# Fitting an antibody to an acidic face of an archaeal SUI1 homolog

A surface rich in aspartate and glutamate is comfortable in water, so a binder that covers it must replace the hydrogen bonds that water supplies. That is the problem posed by this site on the protein translation factor SUI1 homolog from Archaea, where largely acidic helices lie beside loops with exposed backbone and a few hydrophobic side chains.

The target sequence: MSNDDDLEDLLEELDEQRDLESSQQLLSIRTERRRYDKPVTIVEGFDLETSELESIASDLKSSIGTGGTVEDGRIELQGDHRDRVPDLLRDQGFDIQA

The starting antibody Fv: VH: EVQLVESGGGLVQPKGSLKLSCAASGFTFSNFAMNWVRQAPGKGLEWVARILTKSQNYVTYYADSVKDRFTISRDDSQSMLYLQMNNLKTEDTAMYYCVRGSLFYWGQGTSVTVSS VL: DIQMTQSPASLSASVGETVTITCRASGNINNWLAWFQQKQGKSPQLLVYNANLLMDGVPSRFSGSGSGTQYSLKINSLQPEDFGSYYCQHSWSAPYTFGGGTKLEIK

Folding the sequences together gives this model.
């Protein structure tokens, strides 16, 4: 195995890694219990301005049929929506942390 | 409701070019990643290309089988998705579907035949 | 990339029978698995998402199950409208690849 082949493989892997890292925000989804033990779905990990987050949140709320807010760089949705929110976010091009 | 309408398919010779279009309505197009998926006659589904949103720098992804020959693009002001196909091969013969991000919403497809 | 291995490639069955289609992922996809039905001449239609959740309007004779790398679609009491092709697809990490498909034909 030549050193040239190993270097070419490494450079290709690094280029693929850079492309993936520049393309998608890795989001996390969790729930919290709030007043009256009601669940809230929280989406974190955005690197976006508030106006962009509000647009994303509006689409999520409309798709699910629930209320919610943008708070401190994260999206909060009334209810436990861990079964639908991941696919809705992927619909918009985001990836979800496992 | 969500509608995706493909157009621009047809008969083309090998090494030729063709540009497919997809008109989107019923959702805020600029907020959604978009895909092309194809299906050769009598065969299974094959993902072809994906383009992200402006907030994600319009990053694109391609299947190895089409890389460097196909270009996915979008015009958010017109809610249009495009697929520029160059150096076409007979293996590119398929129904081409416009598909929204998570693949829940599909258009009806536009047929591309690459034949001498 | 994660590859999906779907089996069987084709299946003949009679109305009223129960059939099972399987998909195996080359890596853990954590239940981020969808099943599509495609009738001849039509675009695919989503049946099941997140491995076991049915889309609205899908009859309860369809059920999805599985975890990790192994997933199944079961169709109880086949009806004439169930014949067609079925595909699994993961949504764990891009590219979101499809299984090779299963053609379900009337016996």
């Amino acid at each position: 195995m030549s050193n040239d082949d190993d270097l070419e493989d490494l450079l290709e892997e690094l280029d693929e890694q850079r492309d993936l890292e520049s393309s998608q925000q890795l989001l996390s989804i969790r729930t919290e219990r709030r007043r009256y033990d009601k669940p809230v779905t929280i989406v974190e990990g955005f690197d976006l301005e508030t106006s962009e987050l509000e647009s994303i949140a509006s689409d999520l709320k409309s798709s699910i049929g629930t209320g919610g807010t943008v708070e401190d760089g994260r999206i909060e949705l009334q209810g436990d929506h861990r079964d639908r929110v991941p696919d809705l976010l992927r619909d918009q091009g985001f990836d979800i942390q496992a | 409701e969500v509608q995706l309408v493909e157009s621009g398919g047809g008969l083309v010779q090998p090494k030729g070019s063709l540009k497919l279009s997809c008109a989107a309505s019923g959702f805020t197009f600029s907020n959604f990643a978009m895909n092309w998926v194809r299906q050769a006659p009598g065969k299974g589904l094959e993902w072809v290309a994906r383009i992200l949103t402006k907030s994600q720098n319009y990053v694109t992804y391609y299947a190895d089988s089409v890389k460097d020959r196909f270009t996915i693009s979008r015009d958010d002001s017109q809610s249009m998705l495009y697929l520029q196909m160059n150096n076409l091969k007979t293996e590119d013969t398929a129904m081409y579907y416009c598909v929204r991000g998570s693949l829940f919403y599909w258009g009806q497809g536009t047929s591309v035949t690459v034949s001498s | 990339d994660i590859q999906m291995t779907q089996s069987p490639a084709s299946l003949s069955a009679s109305v009223g029978e129960t059939v099972t289609i399987t998909c195996r992922a080359s890596g853990n996809i954590n239940n981020w698995l969808a099943w599509f039905q495609q009738k001849q001449g039509k675009s695919p239609q989503l049946l099941v998402y997140n491995a076991n959740l049915l889309m609205d309007g899908v009859p309860s004779r369809f059920s999805g199950s599985g975890s990790g790398t192994q997933y199944s679609l079961k169709i109880n009491s086949l009806q004439p409208e169930d014949f067609g092709s079925y595909y699994c697809q993961h949504s764990w990490s891009a590219p979101y690849t499809f299984g090779g498909g299963t053609k379900l034909e009337i016996k």

None of these binders has been made or tested, and all structures and outcomes are computed. Residues are numbered sequentially along each chain, not by an antibody scheme. Each round starts from the working design, meaning the best so far.

## The Asp87 helix and the neighbouring loop

Heavy-chain Phe104, in CDR-H3, rests against target Asp87. Does p.Phe104Ile tend to improve or spoil binding? It is predicted to spoil it, and phenylalanine stays. The variant has no reliable placement on the target, but a branched side chain may be a poor replacement for a flat ring here.

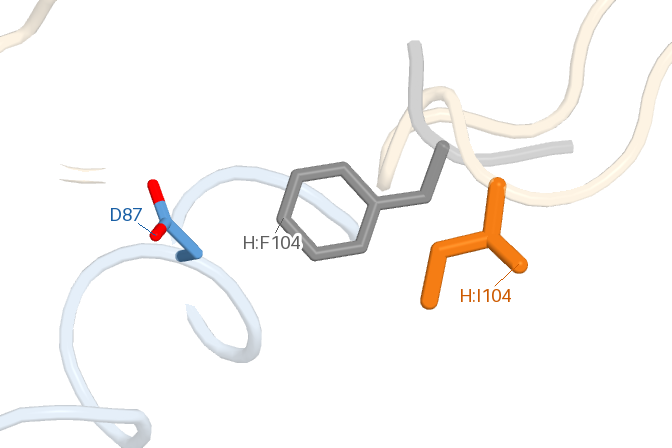
Heavy-chain p.Phe104Ile is overlaid on the earlier pose by target Asp87, with the old side chain gray, the new one orange and the target residue blue. In every panel, a dashed line is a polar contact in that particular model; the description keeps to bonds found in a majority of the models.

Heavy-chain Gln56, in CDR-H2, hydrogen-bonds to the backbone of target Gly93 and touches both Gly93 and Phe94. Does p.Gln56Asn make the binder less sticky? Yes, it is modelled as less sticky and is dropped. Its contacts are uncertain, though the same amide on a shorter arm may struggle to reach that backbone.

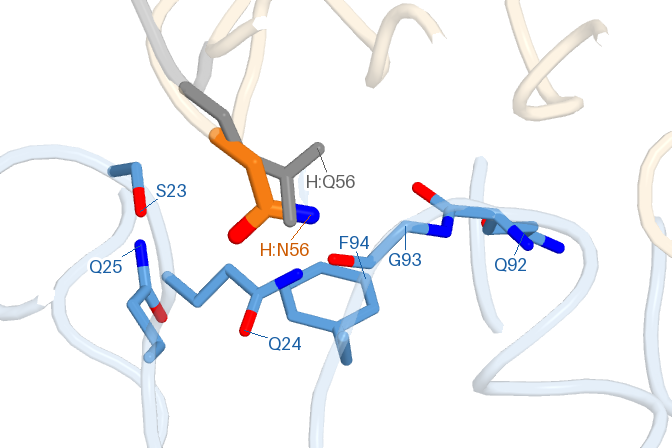
Heavy-chain p.Gln56Asn is overlaid near target Gln92, Gly93 and Phe94.

Light-chain Tyr49, a framework residue, leans on target Arg84. Is p.Tyr49Ser likely to reinforce the interaction? Yes, the predicted gain is large, and serine enters the working design. It only grazes target Asp87, but light-chain Ser91 gains packing and a hydrogen bond with target Arg90, while heavy-chain Gln56 loses touch with target Phe94. Removing the bulky ring may let the light chain settle better around Arg90.

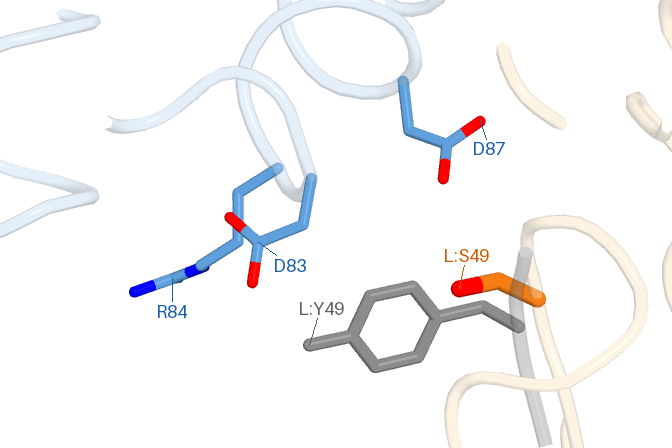
Light-chain p.Tyr49Ser is shown with target Asp83, Arg84 and Asp87.

Heavy-chain Phe104 still meets target Asp87. How does the p.Phe104Tyr variant bind compared with the working design? It is expected to bind much more weakly and is set aside. No dependable complex emerges, possibly because the added hydroxyl has no room or is buried without a partner.

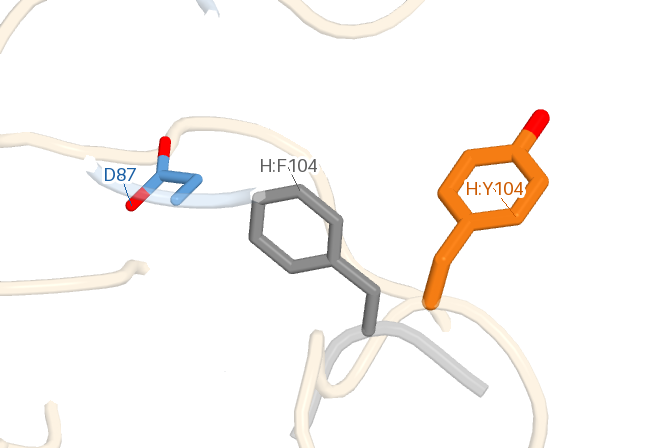
Heavy-chain p.Phe104Tyr is overlaid beside target Asp87.

Light-chain Trp32, in CDR-L1, lies against target Arg90 and Ile96. Is p.Trp32Ile likely to reinforce the interaction? No, it is predicted to undermine it badly, so tryptophan remains. The new contacts cannot be trusted, but isoleucine probably lacks the breadth to cover both an arginine and a hydrophobic neighbour.

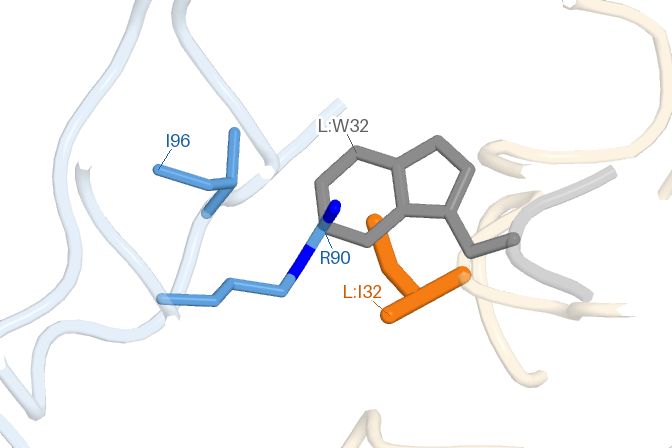
Light-chain p.Trp32Ile appears with target Arg90 and Ile96.

## CDR-H2 and CDR-L1

Heavy-chain Gln56 now hydrogen-bonds to the backbone of target Gln92 and Gly93. Does p.Gln56Arg hurt or help? It hurts computed binding and is not kept. Arginine bonds to the backbone of target Ser23 and Gly93 and touches Gln25 and Phe94, but the Gln92 bond goes, as does a contact between heavy-chain Phe32 and target Asp59. With shorter and longer replacements both faring worse, glutamine's reach seems well matched to this spot.

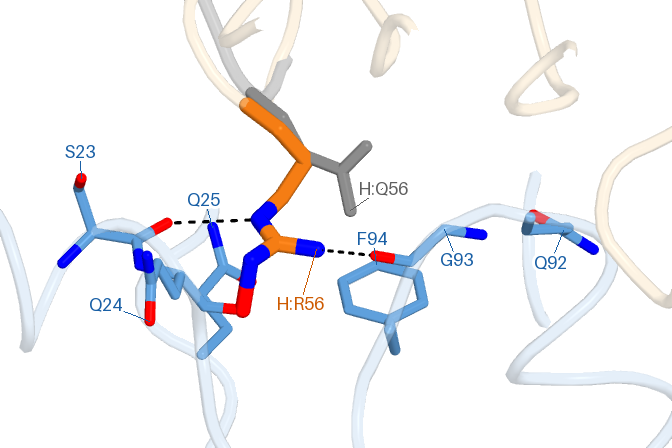
Heavy-chain p.Gln56Arg is shown among target Ser23, Gln25, Gln92, Gly93 and Phe94.

Next door, heavy-chain Ser55 only brushes target Gln25, Leu48 and Glu52. Does p.Ser55Lys tend to improve or spoil binding? It improves predicted binding and is carried forward. Lysine lies against Glu52, and heavy-chain Gln56 regains target Phe94. Opposite charges may contribute, but no salt bridge is modelled, so the benefit could simply come from greater reach.

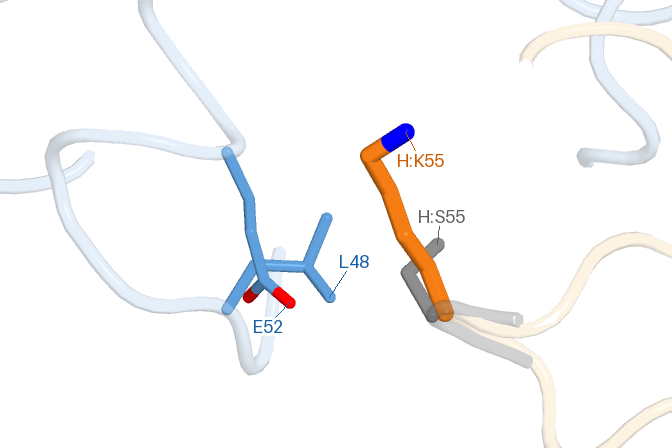
Heavy-chain p.Ser55Lys appears with target Leu48 and Glu52.

Light-chain Trp32 now spans target Arg90, Ile96 and Ala98. Does p.Trp32Asn make the binder less sticky? Yes, far less sticky in the prediction, and it is discarded. Although the variant finds no convincing position, the losses with both a polar and a hydrophobic replacement suggest that the large ring itself matters.

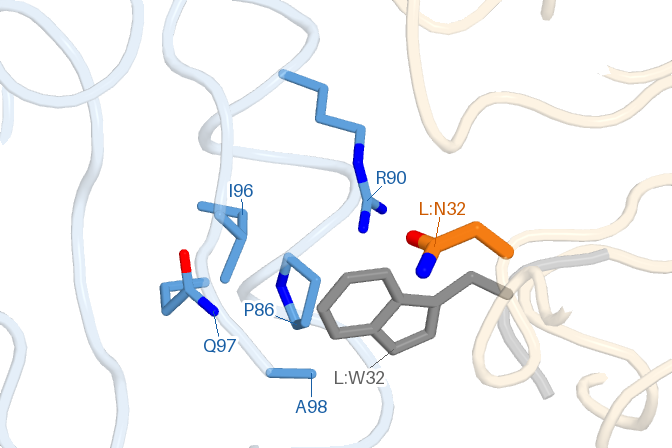
Light-chain p.Trp32Asn is overlaid near target Arg90, Ile96 and Ala98.

## Across both chains

This round combines heavy-chain p.Leu52Asn and p.Gly101Lys with light-chain p.Ser49Thr and p.Tyr96Gly. Heavy-chain Leu52 touches target Gly93, and the heavy-chain Gly101 backbone bonds to target Asp91. Light-chain Ser49 grazes target Asp87, while light-chain Tyr96 meets target Arg90 and bonds to Asp95. What does the set do to affinity? It sharply reduces predicted affinity, and none of it is kept. No clear binding arrangement remains. Crowding near Asp91 or losing the ring beside Arg90 could be responsible, but the effects cannot be separated.

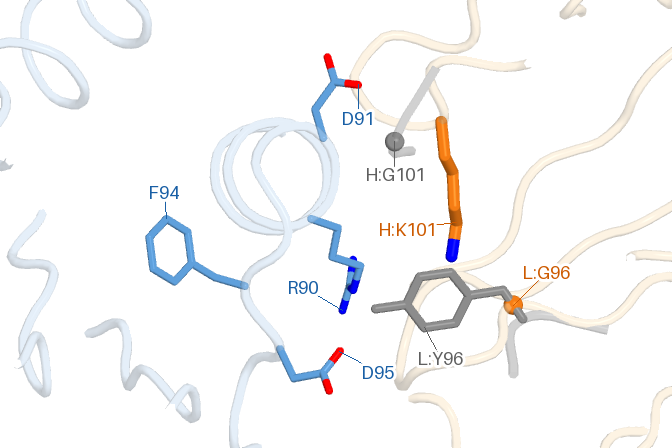
Heavy-chain p.Gly101Lys and light-chain p.Tyr96Gly are overlaid near target Arg90, Asp91, Phe94 and Asp95.

Another round joins heavy-chain p.Ala33Asp and p.Lys55Ser to light-chain p.Asn52Lys and p.Trp92Arg. Heavy-chain Ala33 shares a backbone hydrogen bond with target Asp91, and heavy-chain Lys55 meets target Glu52. Light-chain Asn52 has no lasting contact, and light-chain Trp92 covers target Ala98. How does this variant bind compared with the working design? Much more weakly, by prediction, so it is dropped. Its placement is unresolved, and a new negative charge near Asp91 is only one possible cause.

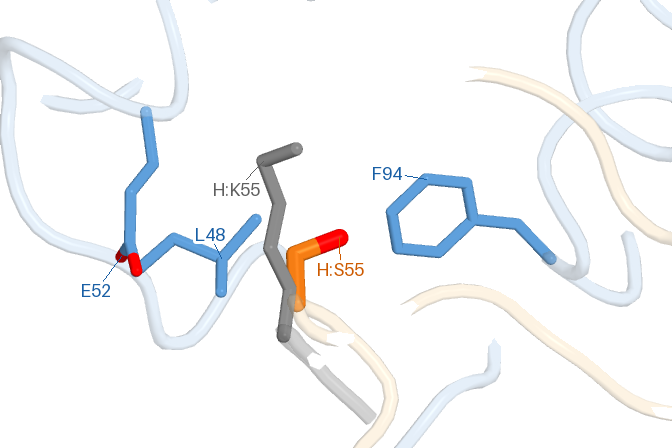
Heavy-chain p.Lys55Ser is overlaid near target Leu48, Glu52 and Phe94.

Heavy-chain p.Phe104Tyr returns, altering the ring against target Asp87 with heavy-chain Lys55 now present. Is it likely to reinforce the interaction here? No, it is again expected to undermine it severely, and phenylalanine stays. The complex is once more uncertain, suggesting that the lysine does nothing to accommodate the hydroxyl.

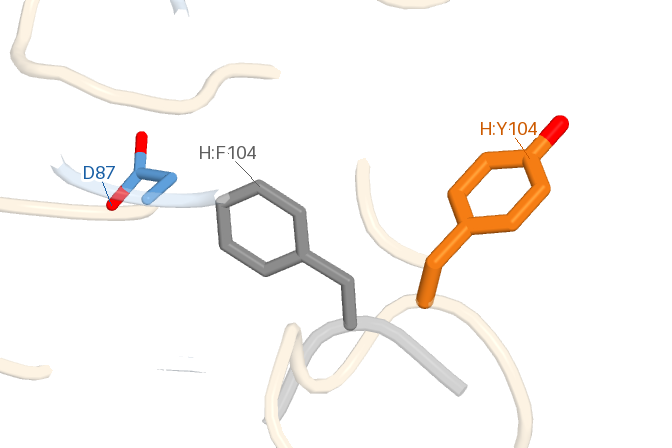
Heavy-chain p.Phe104Tyr is laid onto the earlier pose at target Asp87.

Next, heavy-chain p.Gln56Arg comes with light-chain p.Trp32Tyr, p.Ser49Tyr and p.Trp92Leu. The glutamine contacts target Gly93 and Phe94, the tryptophans together cover target Arg90, Ile96 and Ala98, and the serine skims target Asp87. Does the combination hurt or help? It greatly hurts modelled binding and is rejected. There are no trustworthy contacts to inspect. The set repeats one unfavorable substitution, reverses a favorable one and shrinks two aromatic side chains, so several costs may add up.

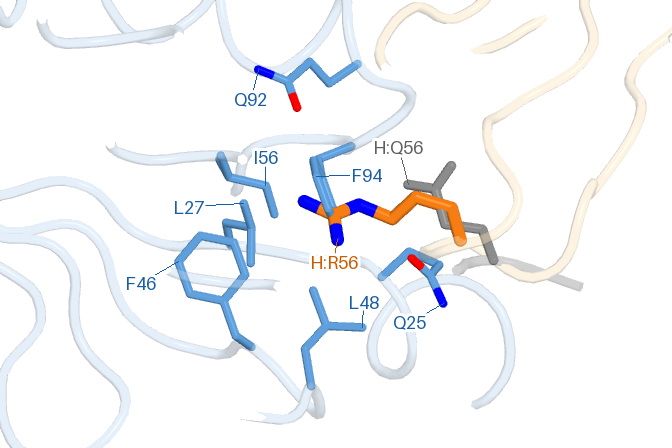
Heavy-chain p.Gln56Arg is overlaid near target Gln25, Leu48, Gln92 and Phe94.

## Around target Arg90, Asp91 and Gln92

Heavy-chain Arg50, in CDR-H2, hydrogen-bonds to the backbone of target Arg90. Does p.Arg50Lys tend to improve or spoil binding? It is predicted to spoil it badly, and arginine is retained. The variant has no settled position. Since lysine preserves the charge, arginine's length and flat array of hydrogen-bond donors are probably what count.

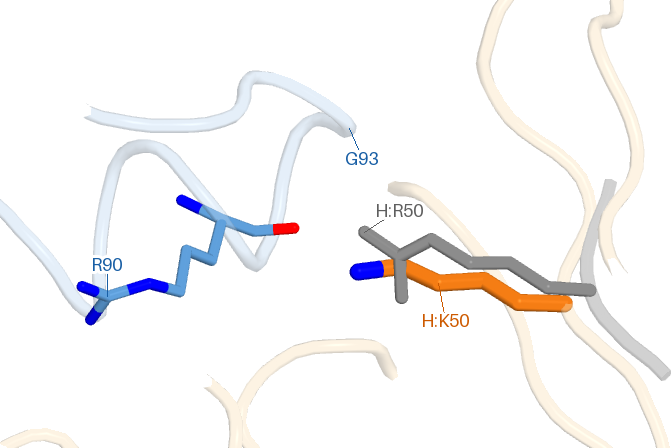
Heavy-chain p.Arg50Lys is overlaid near target Arg90 and Gly93.

Heavy-chain Ser102, in CDR-H3, bonds to target Asp91 through both backbone and side chain. Does p.Ser102His make the binder less sticky? Yes, it is computed to be much less sticky and is left behind. Its contacts are unclear, but a rigid ring may not fit this close network of hydrogen bonds.

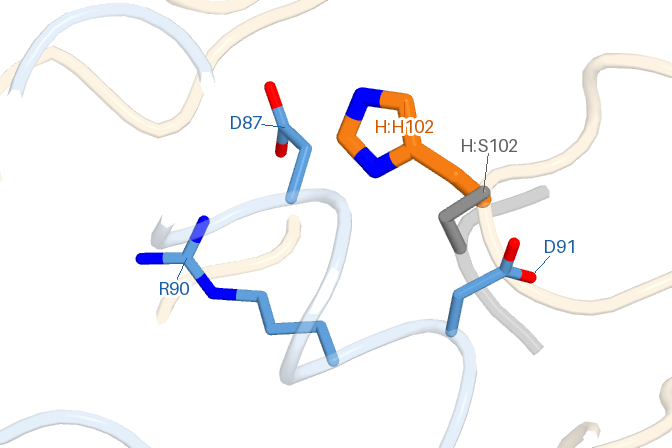
Heavy-chain p.Ser102His is overlaid near target Asp87, Arg90 and Asp91.

Now heavy-chain p.Phe32Tyr, p.Lys55Ile and p.Ser102Asn accompany light-chain p.Ala94Ser. On the target, the CDR-H1 phenylalanine touches Asp91 and Gln92, the lysine meets Glu52, the serine bonds to Asp91, and the CDR-L3 alanine brushes Asp95. What does the set do to affinity? It raises predicted affinity, and all four substitutions enter the working design.

Heavy-chain Tyr32 adds contact with target Asp59, and heavy-chain Ile55 meets target Leu48 as well as Glu52. Heavy-chain Asn102 keeps the Asp91 bonds, adds one to the backbone of target Asp87 and rests against Arg90. Light-chain Ser94 still only brushes target Asp95, to which light-chain Tyr96 loses its hydrogen bond. The broader heavy-chain contacts plausibly outweigh that loss, though no single substitution can take the credit.

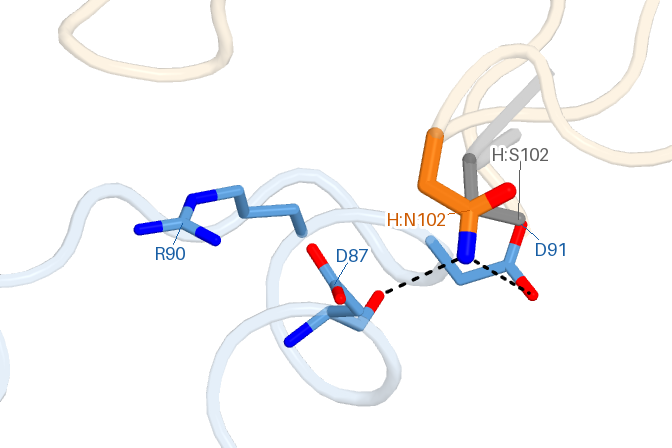
Heavy-chain p.Ser102Asn is shown with target Asp87, Arg90 and Asp91.

Heavy-chain Thr53, in CDR-H2, makes glancing contact with target Gln92. How does the p.Thr53His variant bind compared with the working design? It is predicted to bind far more weakly, so threonine stays. Histidine bonds to the Gln92 backbone, but heavy-chain Asn102 loses a hydrogen bond to target Asp91, heavy-chain Gln56 loses its packing against target Gly93, and light-chain Trp32 trades target Ile96 for Pro86. The larger residue seems to gain its bond by shifting the rest of the interface.

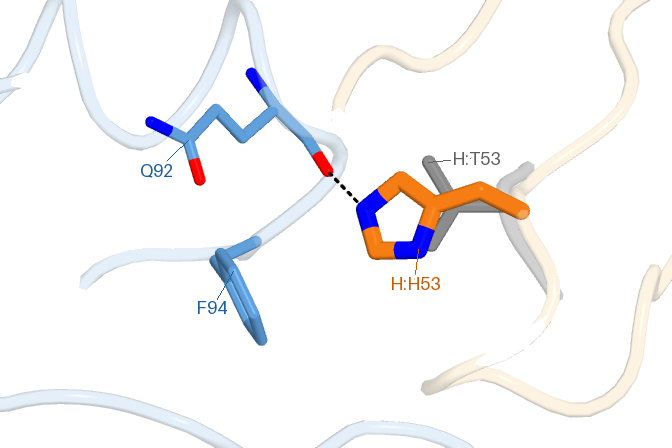
Heavy-chain p.Thr53His appears with target Gln92 and Phe94.

## The whole interface

The best design carries heavy-chain p.Phe32Tyr, p.Ser55Ile and p.Ser102Asn with light-chain p.Tyr49Ser and p.Ala94Ser. It is predicted to bind far better than the start, and its interface is modelled with confidence.

Its sequence: VH: EVQLVESGGGLVQPKGSLKLSCAASGFTFSNYAMNWVRQAPGKGLEWVARILTKIQNYVTYYADSVKDRFTISRDDSQSMLYLQMNNLKTEDTAMYYCVRGNLFYWGQGTSVTVSS VL: DIQMTQSPASLSASVGETVTITCRASGNINNWLAWFQQKQGKSPQLLVSNANLLMDGVPSRFSGSGSGTQYSLKINSLQPEDFGSYYCQHSWSSPYTFGGGTKLEIK

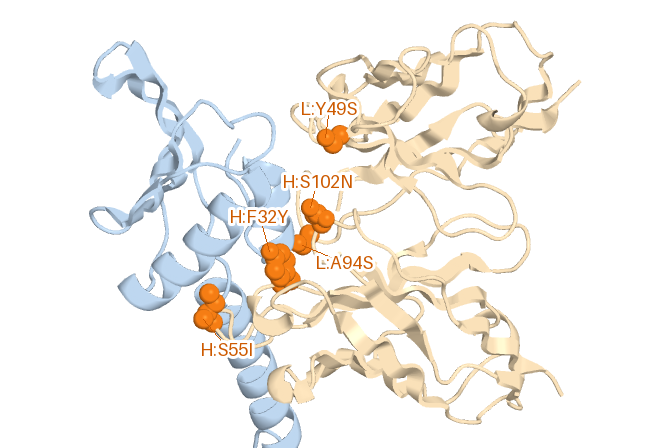
The final complex has the target in pale blue, the binder in pale orange and the side chains that differ from the start as orange spheres.

The predictions favor a binder centred on target Arg90 and Asp91. The heavy chain holds Asp91 through an Arg100 salt bridge, the backbones of Ala33 and Gly101, and a compact polar residue, serine or asparagine, at 102. Arg90 is met by light-chain Trp32, Ser91 and Tyr96, with heavy-chain Arg50 bonding to its backbone.

Around that centre, they favor a small serine at light-chain 49 and, in the heavy chain, phenylalanine at 104, glutamine at 56 and something larger than serine at 55, apparently with no need for charge. They disfavor histidine at heavy-chain 53 or 102, smaller replacements for light-chain Trp32, and even the mild-looking swaps to lysine at heavy-chain 50 or tyrosine at heavy-chain 104.